# A nanobody interface with an HPt domain-containing protein

## The starting complex

The starting design is a nanobody (VHH) modelled against a helical face of an HPt domain-containing protein from Pseudomonadota. All structures and binding outcomes described here are computational estimates, and none has been measured.

Target: MIDWKRVEELRTEIGSDGFAEVADMFLEEAEVAVLALTNATRADEVEAQLHSLKGSALNLGLTDLAGICQAGERLAAAGSSIDPTGIATIYQASRARLLAGIATGSAA

Starting nanobody: DVQLVESGGGLVQPGGSLRLSCAASESIFSGNPMAWYRQGPGEQRELVAVIFPGGKAYYADSVKGRFTISRDNAKNMVYLLMSNLRPEDTAVYYCNRLRGEPWGQGTQVTVSS

Structure prediction before any mutation:
């Protein structure tokens, strides 16, 4: 699920000329965090990456990704393992839906 | 608690330079893109620049090539180096994370011809 109201709020804040560039920057930060999760071995590293990914997700209105990151952040803080593959899957689906919507709907 | 403190504003002549500073609490700063905004009299607050934790920066077209945003992650500081200032840059400047609340008091920049 994408919160298109939040996407439009970000577009208004950035300006329509810069919105795509800033959205791409958020996606680049999110991609780095997802890759780092697959390699992370320490709980504090996992927690930090999930926090960063949640922040990018919230800014881009990626509600499903933000939710799984929040749940994962709580697991990491409690010393429990998390599922990096599940998070990566939701990230890729969320990214695809966002980019498709930006290309067809929110640009107009 | 004071969460955002902007400083470094002042009165300058057109073509002049200023360096703005922002001290942010760790909860606002850590892991977040940080931004400078500005608001002129009777205007809406507008985005000026964004600096991502990895160092990538975005600039509004009106300031591109004249302003430089930077961050010091160890000190939770954000900076805006403003060069070749113009009267239309006159505003109160605020820092925050993107989509952040609450706001600091800002720092006044006045460019007087």
């Amino acid at each position: 699920m994408i919160d298109w109201k939040r996407v439009e709020e970000l577009r208004t804040e950035i300006g329509s000329d810069g919105f795509a560039e800033v959205a791409d920057m958020f996606l680049e930060e999110a991609e780095v965090a997802v890759l780092a999760l697959t390699n992370a071995t320490r709980a504090d590293e996992v927690e930090a990456q999930l926090h960063s990914l949640k922040g990018s997700a919230l800014n881009l209105g990626l509600t499903d990704l933000a939710g799984i990151c929040q749940a994962g952040e709580r697991l990491a803080a409690a010393g429990s393992s998390i599922d990096p593959t599940g998070i990566a899957t939701i990230y890729q689906a969320s990214r695809a839906r966002l980019l498709a919507g930006i290309a067809t709907g929110s640009a107009a | 608690d004071v969460q955002l403190v902007e400083s470094g504003g002042g009165l300058v002549q057109p073509g002049g330079s200023l360096r703005l500073s922002c001290a942010a609490s760790e909860s606002i700063f850590s892991g977040n893109p940080m931004a400078w905004y500005r608001q002129g009299p009777g205007e809406q607050r507008e985005l000026v620049a964004v600096i991502f934790p990895g160092g990538k920066a975005y600039y509004a077209d009106s300031v591109k090539g004249r302003f430089t945003i930077s961050r010091d992650n160890a000190k939770n500081m954000v900076y805006l180096l403003m060069s070749n200032l113009r009267p239309e840059d006159t505003a109160v400047y605020y820092c925050n994370r993107l989509r952040g609340e609450p706001w600091g008091q800002g720092t006044q920049v006045t460019v007087s011809s």

Residues are numbered sequentially along each chain, not by an antibody scheme. In the binder's CDR2, Tyr58 lies across target Ile14, Gly18, Glu21, Val22 and Met25, Phe52 rests against target Met25, Phe26 and Glu29, and Lys56 forms a salt bridge with target Glu28. Pro33 of CDR1 and Leu98 of CDR3 meet target Phe26. Arg99 of CDR3 pairs with target Glu9 while lying near the like charge of Arg6. From the framework, Tyr37 hydrogen-bonds to target Glu13, Leu47 touches target Ile14, and Asp61 sits near target Asp17.

Each candidate makes changes to the binder and is compared with the running best from which it is built.

## CDR2 and the surface around target Met25

Candidate 1 combines Ala57Val, at a CDR2 residue that grazes target Met25, with Tyr58Arg, which replaces the ring spanning Ile14 to Met25. It is predicted to bind worse, and the starting design stays. Val57 remains peripheral, while Arg58 forms a salt bridge with target Glu21 and keeps Met25 but leaves Ile14, Gly18 and Val22. The charge pair probably does not repay the lost nonpolar contact.

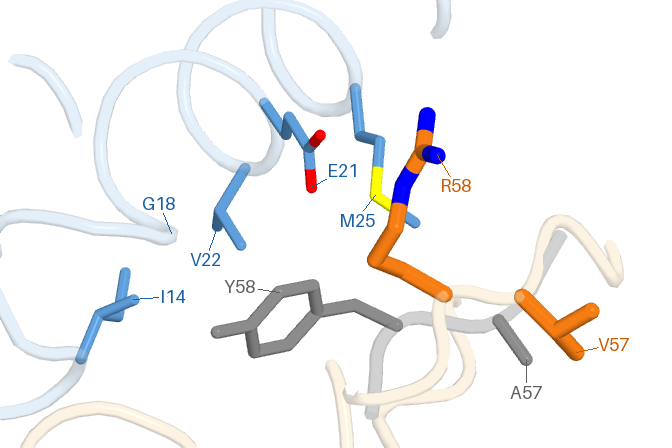
Tyr58Arg and Ala57Val, with old side chains in gray, new ones in orange, and target Ile14, Gly18, Glu21, Val22 and Met25 in blue. The close-ups each come from a single predicted structure, whose polar contacts are dashed; only those that persist from model to model count as bonds in the text.

Candidate 2 replaces the same ring through Tyr58Glu and adds Gly54Ala, where CDR2 brushes target Glu29. The pair is expected to reduce affinity sharply. No reliable pose emerges, though a carboxylate would plausibly be ill suited to a nonpolar patch bordered by target Glu21.

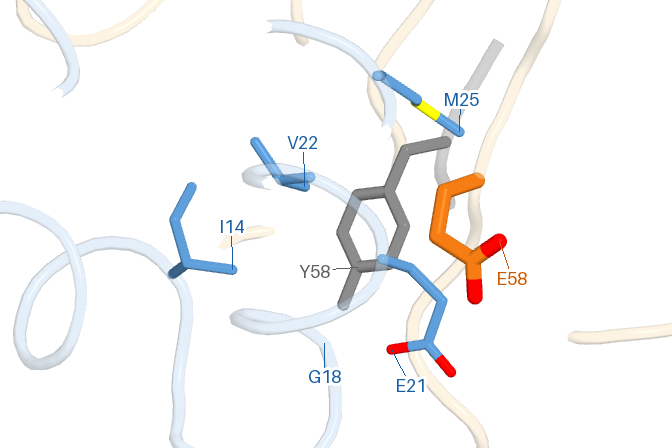
Tyr58Glu beside target Ile14, Gly18, Glu21, Val22 and Met25.

Candidate 3 makes Tyr58Phe on that patch, together with Arg99Met, replacing the arginine near target Arg6 and Glu9. It is predicted to bind better and becomes the running best. Phe58 keeps the tyrosine's contacts, Met99 lies along target Arg6, Glu9, Leu10 and Glu13, and binder Gly54 gains a backbone hydrogen bond to target Glu29. Trading a salt bridge for broader packing and less repulsion from Arg6 may help, but the two changes cannot be credited separately.

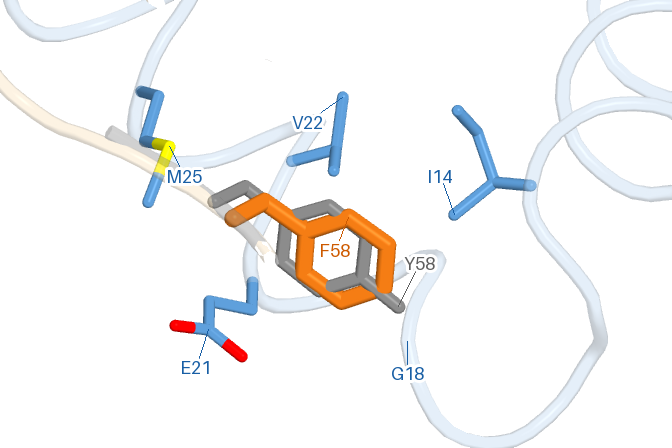
Tyr58Phe against target Ile14, Gly18, Glu21, Val22 and Met25.

Candidate 4 introduces Gly54Asp at the backbone hydrogen bond to target Glu29 and Ala57Met at the fringe of target Met25. These changes are expected to reduce affinity and are not kept. Met57 still makes only glancing contact, whereas Asp54 brings a negative charge close to Glu29, a likely source of repulsion.

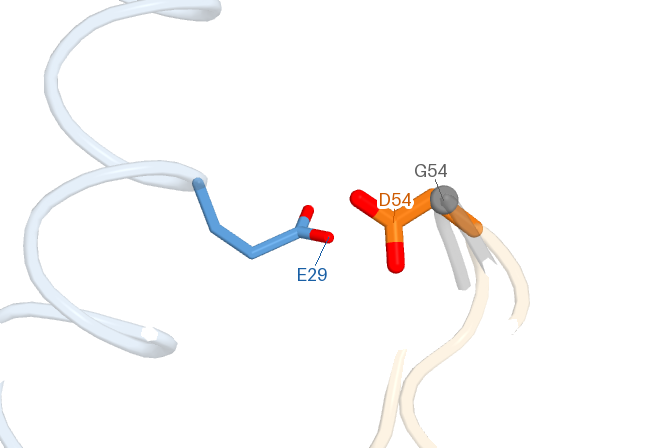
Gly54Asp next to target Glu29.

## The CDR2 rings and the CDR3 contact

In candidate 5, Phe58Leu replaces the ring over target Ile14 to Met25, and Met99Pro replaces the chain along target Arg6 to Glu13. Predicted binding is far worse, and the complex cannot be placed with confidence. Leucine offers less flat surface and proline constrains the backbone, so both changes may contribute.

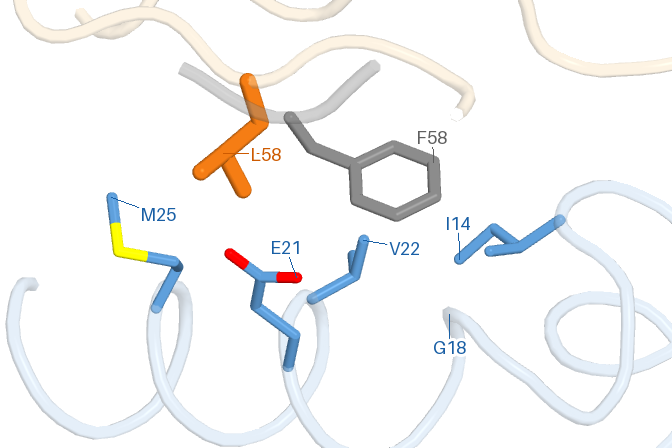
Phe58Leu with target Ile14, Gly18, Glu21, Val22 and Met25.

Candidate 6 pairs Phe52Asn, at the ring touching target Val22, Met25, Phe26 and Glu29, with Met99Val beside target Leu10. A large reduction in affinity is expected. There is no dependable pose to inspect, but the shorter side chains could leave both surfaces poorly covered.

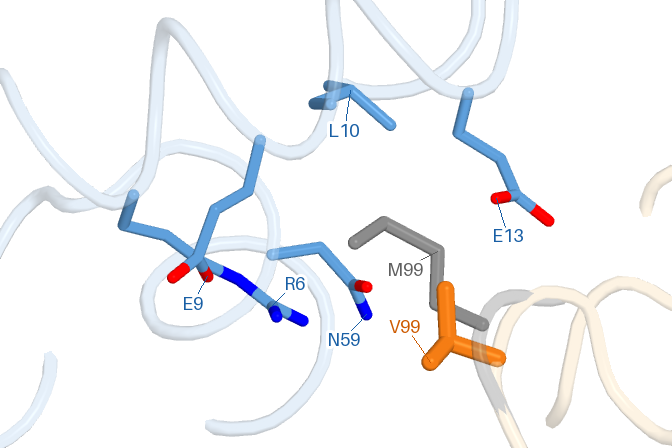
Met99Val, with the variant laid onto the earlier design's pose, near target Arg6, Glu9, Leu10, Glu13 and Asn59.

Candidate 7 alters the same contacts through Phe52Leu and Met99Pro. It is predicted to bind worse. Leu52 retains target Met25, Phe26 and Glu29 but misses Val22, and Pro99 reaches only Arg6. Packing is also lost between binder Tyr37 and target Glu13, and between binder Leu98 and target Phe26, suggesting that the disturbance spreads to neighbouring residues.

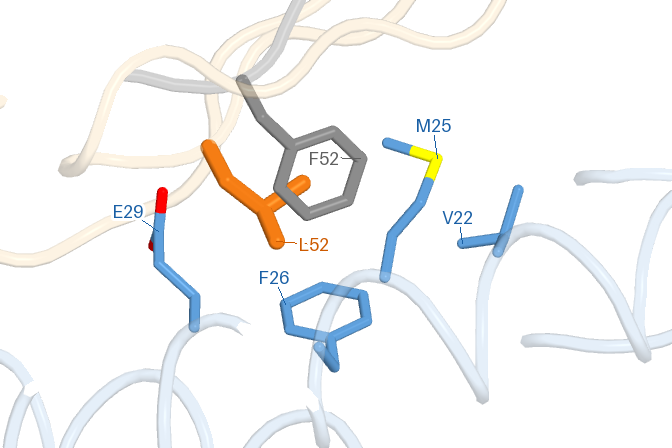
Phe52Leu among target Val22, Met25, Phe26 and Glu29.

Candidate 8 carries Phe52Ile and Met99Lys, again replacing the ring by target Phe26 and the methionine by target Leu10. Affinity is expected to fall. Ile52 keeps just target Met25 and Phe26, while Lys99 contacts target Glu9 and Glu13, with a backbone hydrogen bond to the latter. Binder Pro33 gains target Asn59, but this apparently does not offset the packing lost at Arg6, Leu10, Val22 and Glu29.

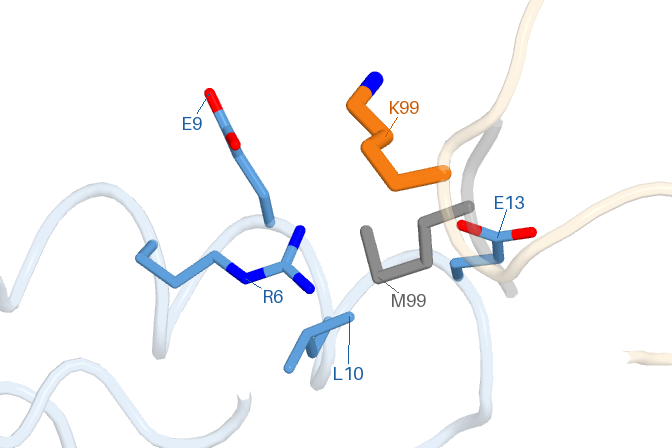
Met99Lys, with the old binder laid onto the new pose, near target Arg6, Glu9, Leu10 and Glu13.

Candidate 9 joins Gly54Tyr, at the backbone contact with target Glu29, to Phe58Leu on the Ile14 to Met25 patch. It is predicted to bind much worse and yields no trustworthy arrangement. Crowding at position 54 and reduced coverage at position 58 are both possible causes.

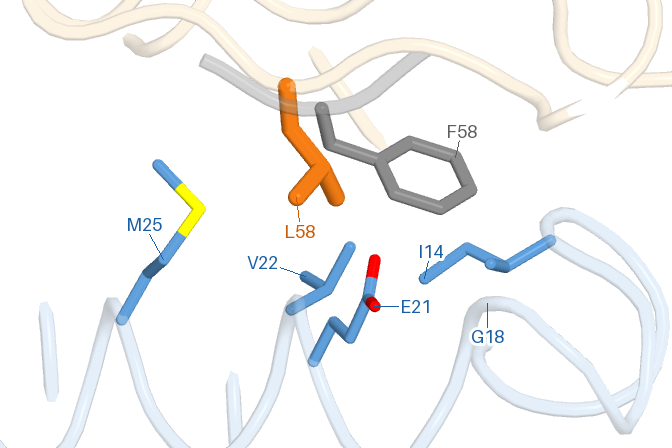
Phe58Leu beside target Ile14, Gly18, Glu21, Val22 and Met25.

In candidate 10, Phe52Trp enlarges the ring against target Met25 and Phe26, and Met99Asp replaces the chain alongside target Glu9 and Glu13. The changes are expected to reduce affinity greatly. The pose is unresolved, but aspartate could repel those glutamates, and the indole may not fit.

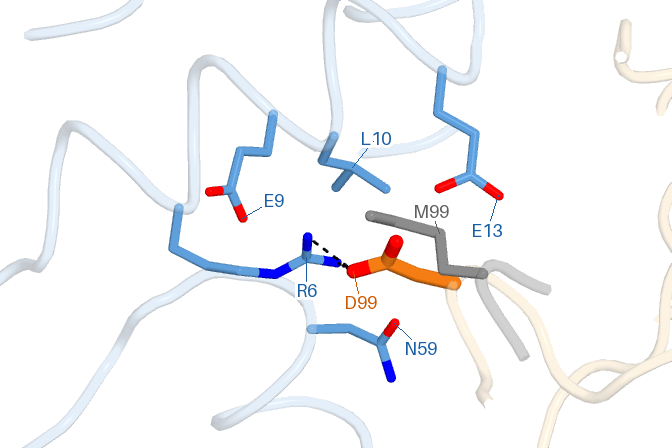
Met99Asp with target Arg6, Glu9, Leu10, Glu13 and Asn59.

Candidate 11 makes Ala57Leu at the edge of target Met25 and Met99Asn along the Arg6 to Glu13 stretch. Worse binding is predicted. Leu57 stays marginal. Asn99 touches and hydrogen-bonds to target Arg6 and makes a backbone hydrogen bond to Glu13, but no longer packs against Glu9, Leu10 or Glu13. Polar bonds seem a poor substitute for that coverage.

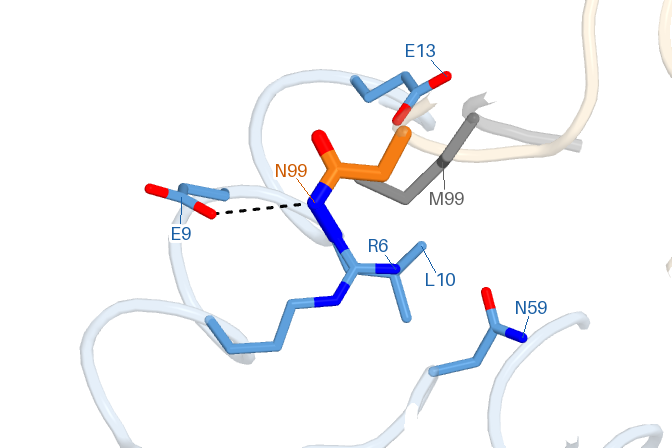
Met99Asn near target Arg6, Glu9, Leu10, Glu13 and Asn59.

Candidate 12 uses Phe58Trp and Met99Trp, enlarging the residues over target Val22 and Leu10, respectively. It is predicted to bind far worse, leaving candidate 3 as the running best. Trp58 covers much the same patch and hydrogen-bonds to target Glu21, while Trp99 leaves target Glu9 and extends to Asn59 and Leu60. These contacts alone do not explain the drop. Binder Gly54 loses its bond to target Glu29 and binder Leu98 its contact with target Ile14, so the added bulk may shift the loops.

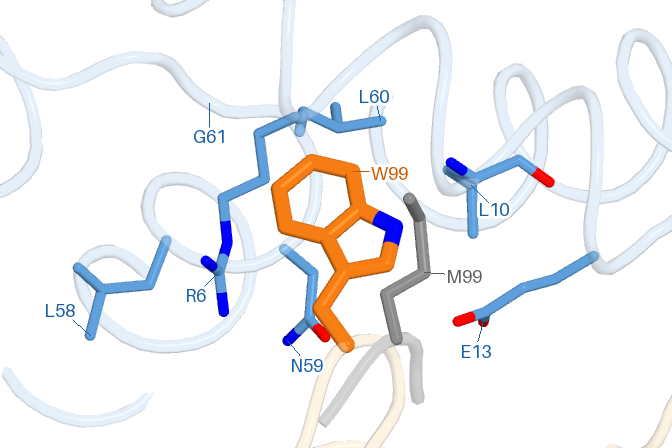
Met99Trp, with the old binder laid onto the new pose, near target Arg6, Leu10, Glu13 and Leu58 to Gly61.

## CDR1 and the acidic rim

Candidate 13 combines Gly31Phe, at a CDR1 position without steady target contact, with Lys56Arg, at the salt bridge to target Glu28. It is expected to enhance affinity and becomes the running best. Phe31 reaches target Ala48, His51 and Ser52, while Arg56 pairs with both Asp24 and Glu28 and leans on Met25. Binder Pro53 gains contact with target Glu29, and Phe58 gives up target Glu21. The added aromatic surface and the broader reach of the guanidinium group could each contribute.

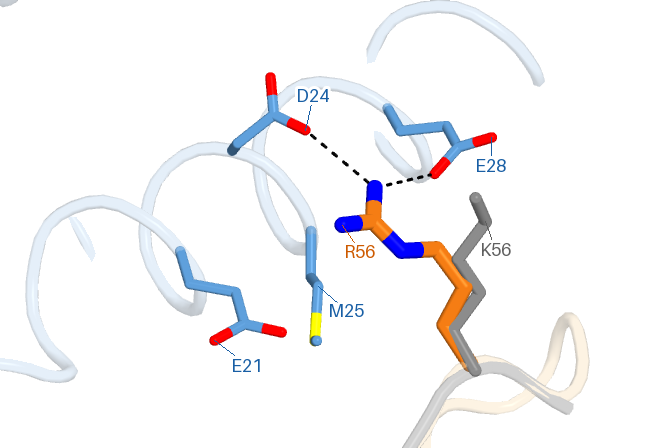
Lys56Arg among target Glu21, Asp24, Met25 and Glu28.

Candidate 14 makes Ile28Val, at a CDR1 residue with no persistent target contact, and Gly54Asn, at the backbone bond to target Glu29. Predicted affinity is essentially unchanged, and neither change is kept. Asn54 preserves that bond and adds packing and another hydrogen bond to Glu29, but binder Phe52 loses its own contact there. The gain and loss may cancel.

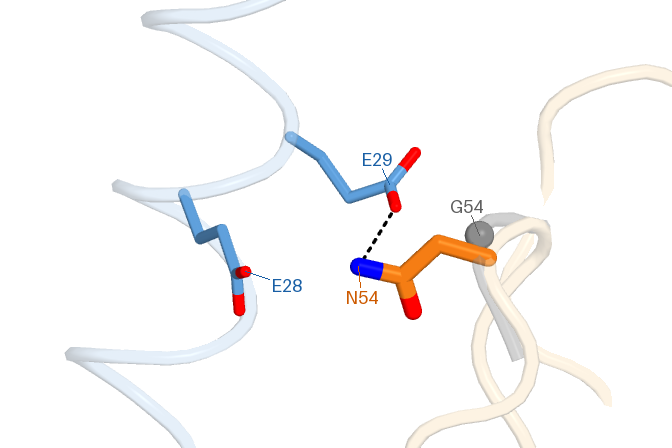
Gly54Asn beside target Glu28 and Glu29.

## The nonpolar patch and its flanks

In candidate 15, Pro33Gly removes the ring against target Phe26, and Phe58Arg replaces the one over target Ile14, Gly18, Val22 and Met25. A steep loss of affinity is expected, with no reliable pose. A looser CDR1 and a charge on the nonpolar patch are plausible reasons.

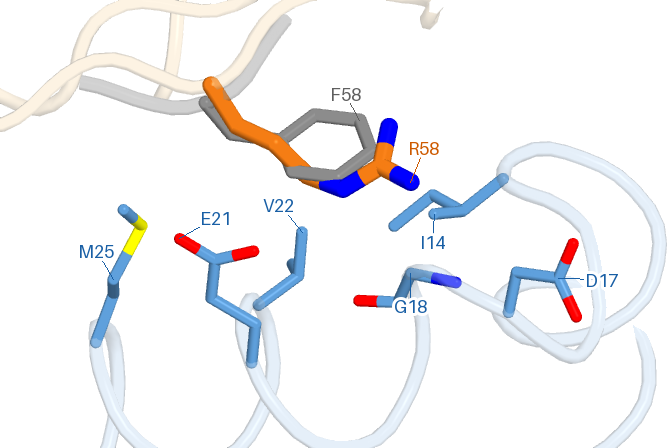
Phe58Arg with target Ile14, Asp17, Gly18, Glu21, Val22 and Met25.

Candidate 16 applies Phe31Leu at target Ala48, His51 and Ser52, and Phe58Leu at the nonpolar patch. It is predicted to bind far worse. Leu31 touches only target His51, Leu58 only target Glu21, and binder Pro53 parts from target Glu29. Leucine appears unable to reproduce the coverage of either ring.

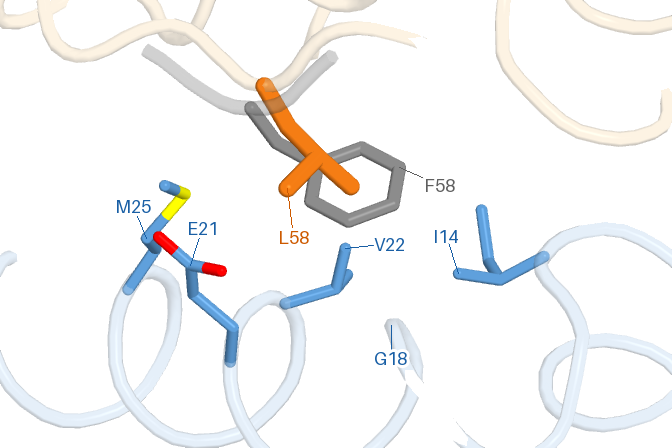
Phe58Leu near target Ile14, Gly18, Glu21, Val22 and Met25.

Candidate 17 combines Arg56Gly, removing the side chain paired with target Asp24 and Glu28, with Phe58Val on the nonpolar patch. The changes are expected to reduce affinity markedly. Gly56 merely skims target Met25, and Val58 meets Glu21, Val22 and Met25 but not Ile14 or Gly18. Binder Leu98 gains target Leu10, while Pro53 loses target Glu29. The missing salt bridges and smaller nonpolar footprint probably both matter.

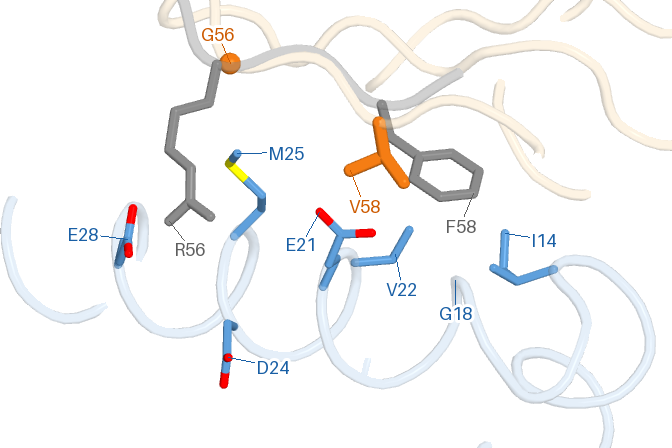
Phe58Val and Arg56Gly with target Ile14, Gly18, Glu21, Val22, Asp24, Met25 and Glu28.

## The whole interface

The overall best is candidate 13, which carries Gly31Phe, Lys56Arg, Tyr58Phe and Arg99Met. It is predicted to bind far better than the starting design, with moderate confidence in the modelled interface.

Final nanobody: DVQLVESGGGLVQPGGSLRLSCAASESIFSFNPMAWYRQGPGEQRELVAVIFPGGRAFYADSVKGRFTISRDNAKNMVYLLMSNLRPEDTAVYYCNRLMGEPWGQGTQVTVSS

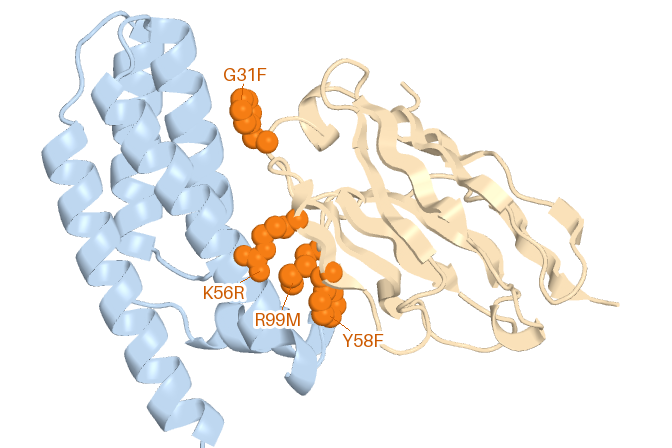
The final complex, with the target in pale blue, the binder in pale orange, and side chains that differ from the start as orange spheres.

The predictions favor phenylalanine at binder positions 52 and 58, covering the target surface from Ile14 to Phe26, and a flexible, uncharged methionine at 99 beside target Leu10. At the edges, they favor Phe31 against target His51 and Arg56 between target Asp24 and Glu28. Binder Pro33, Tyr37, Leu47 and Leu98 supply supporting contacts. Position 54 accommodates glycine or asparagine, and larger residues at 57 add no appreciable contact.

Because the changes come in pairs, these individual preferences remain inferences. With that caveat, the predictions argue against smaller, charged or bulkier replacements at 58 and 99, against giving up the phenyl ring at 52, and against new acidic side chains facing the target's glutamates. An extra hydrogen bond or salt bridge is not expected to compensate when it costs broad nonpolar contact.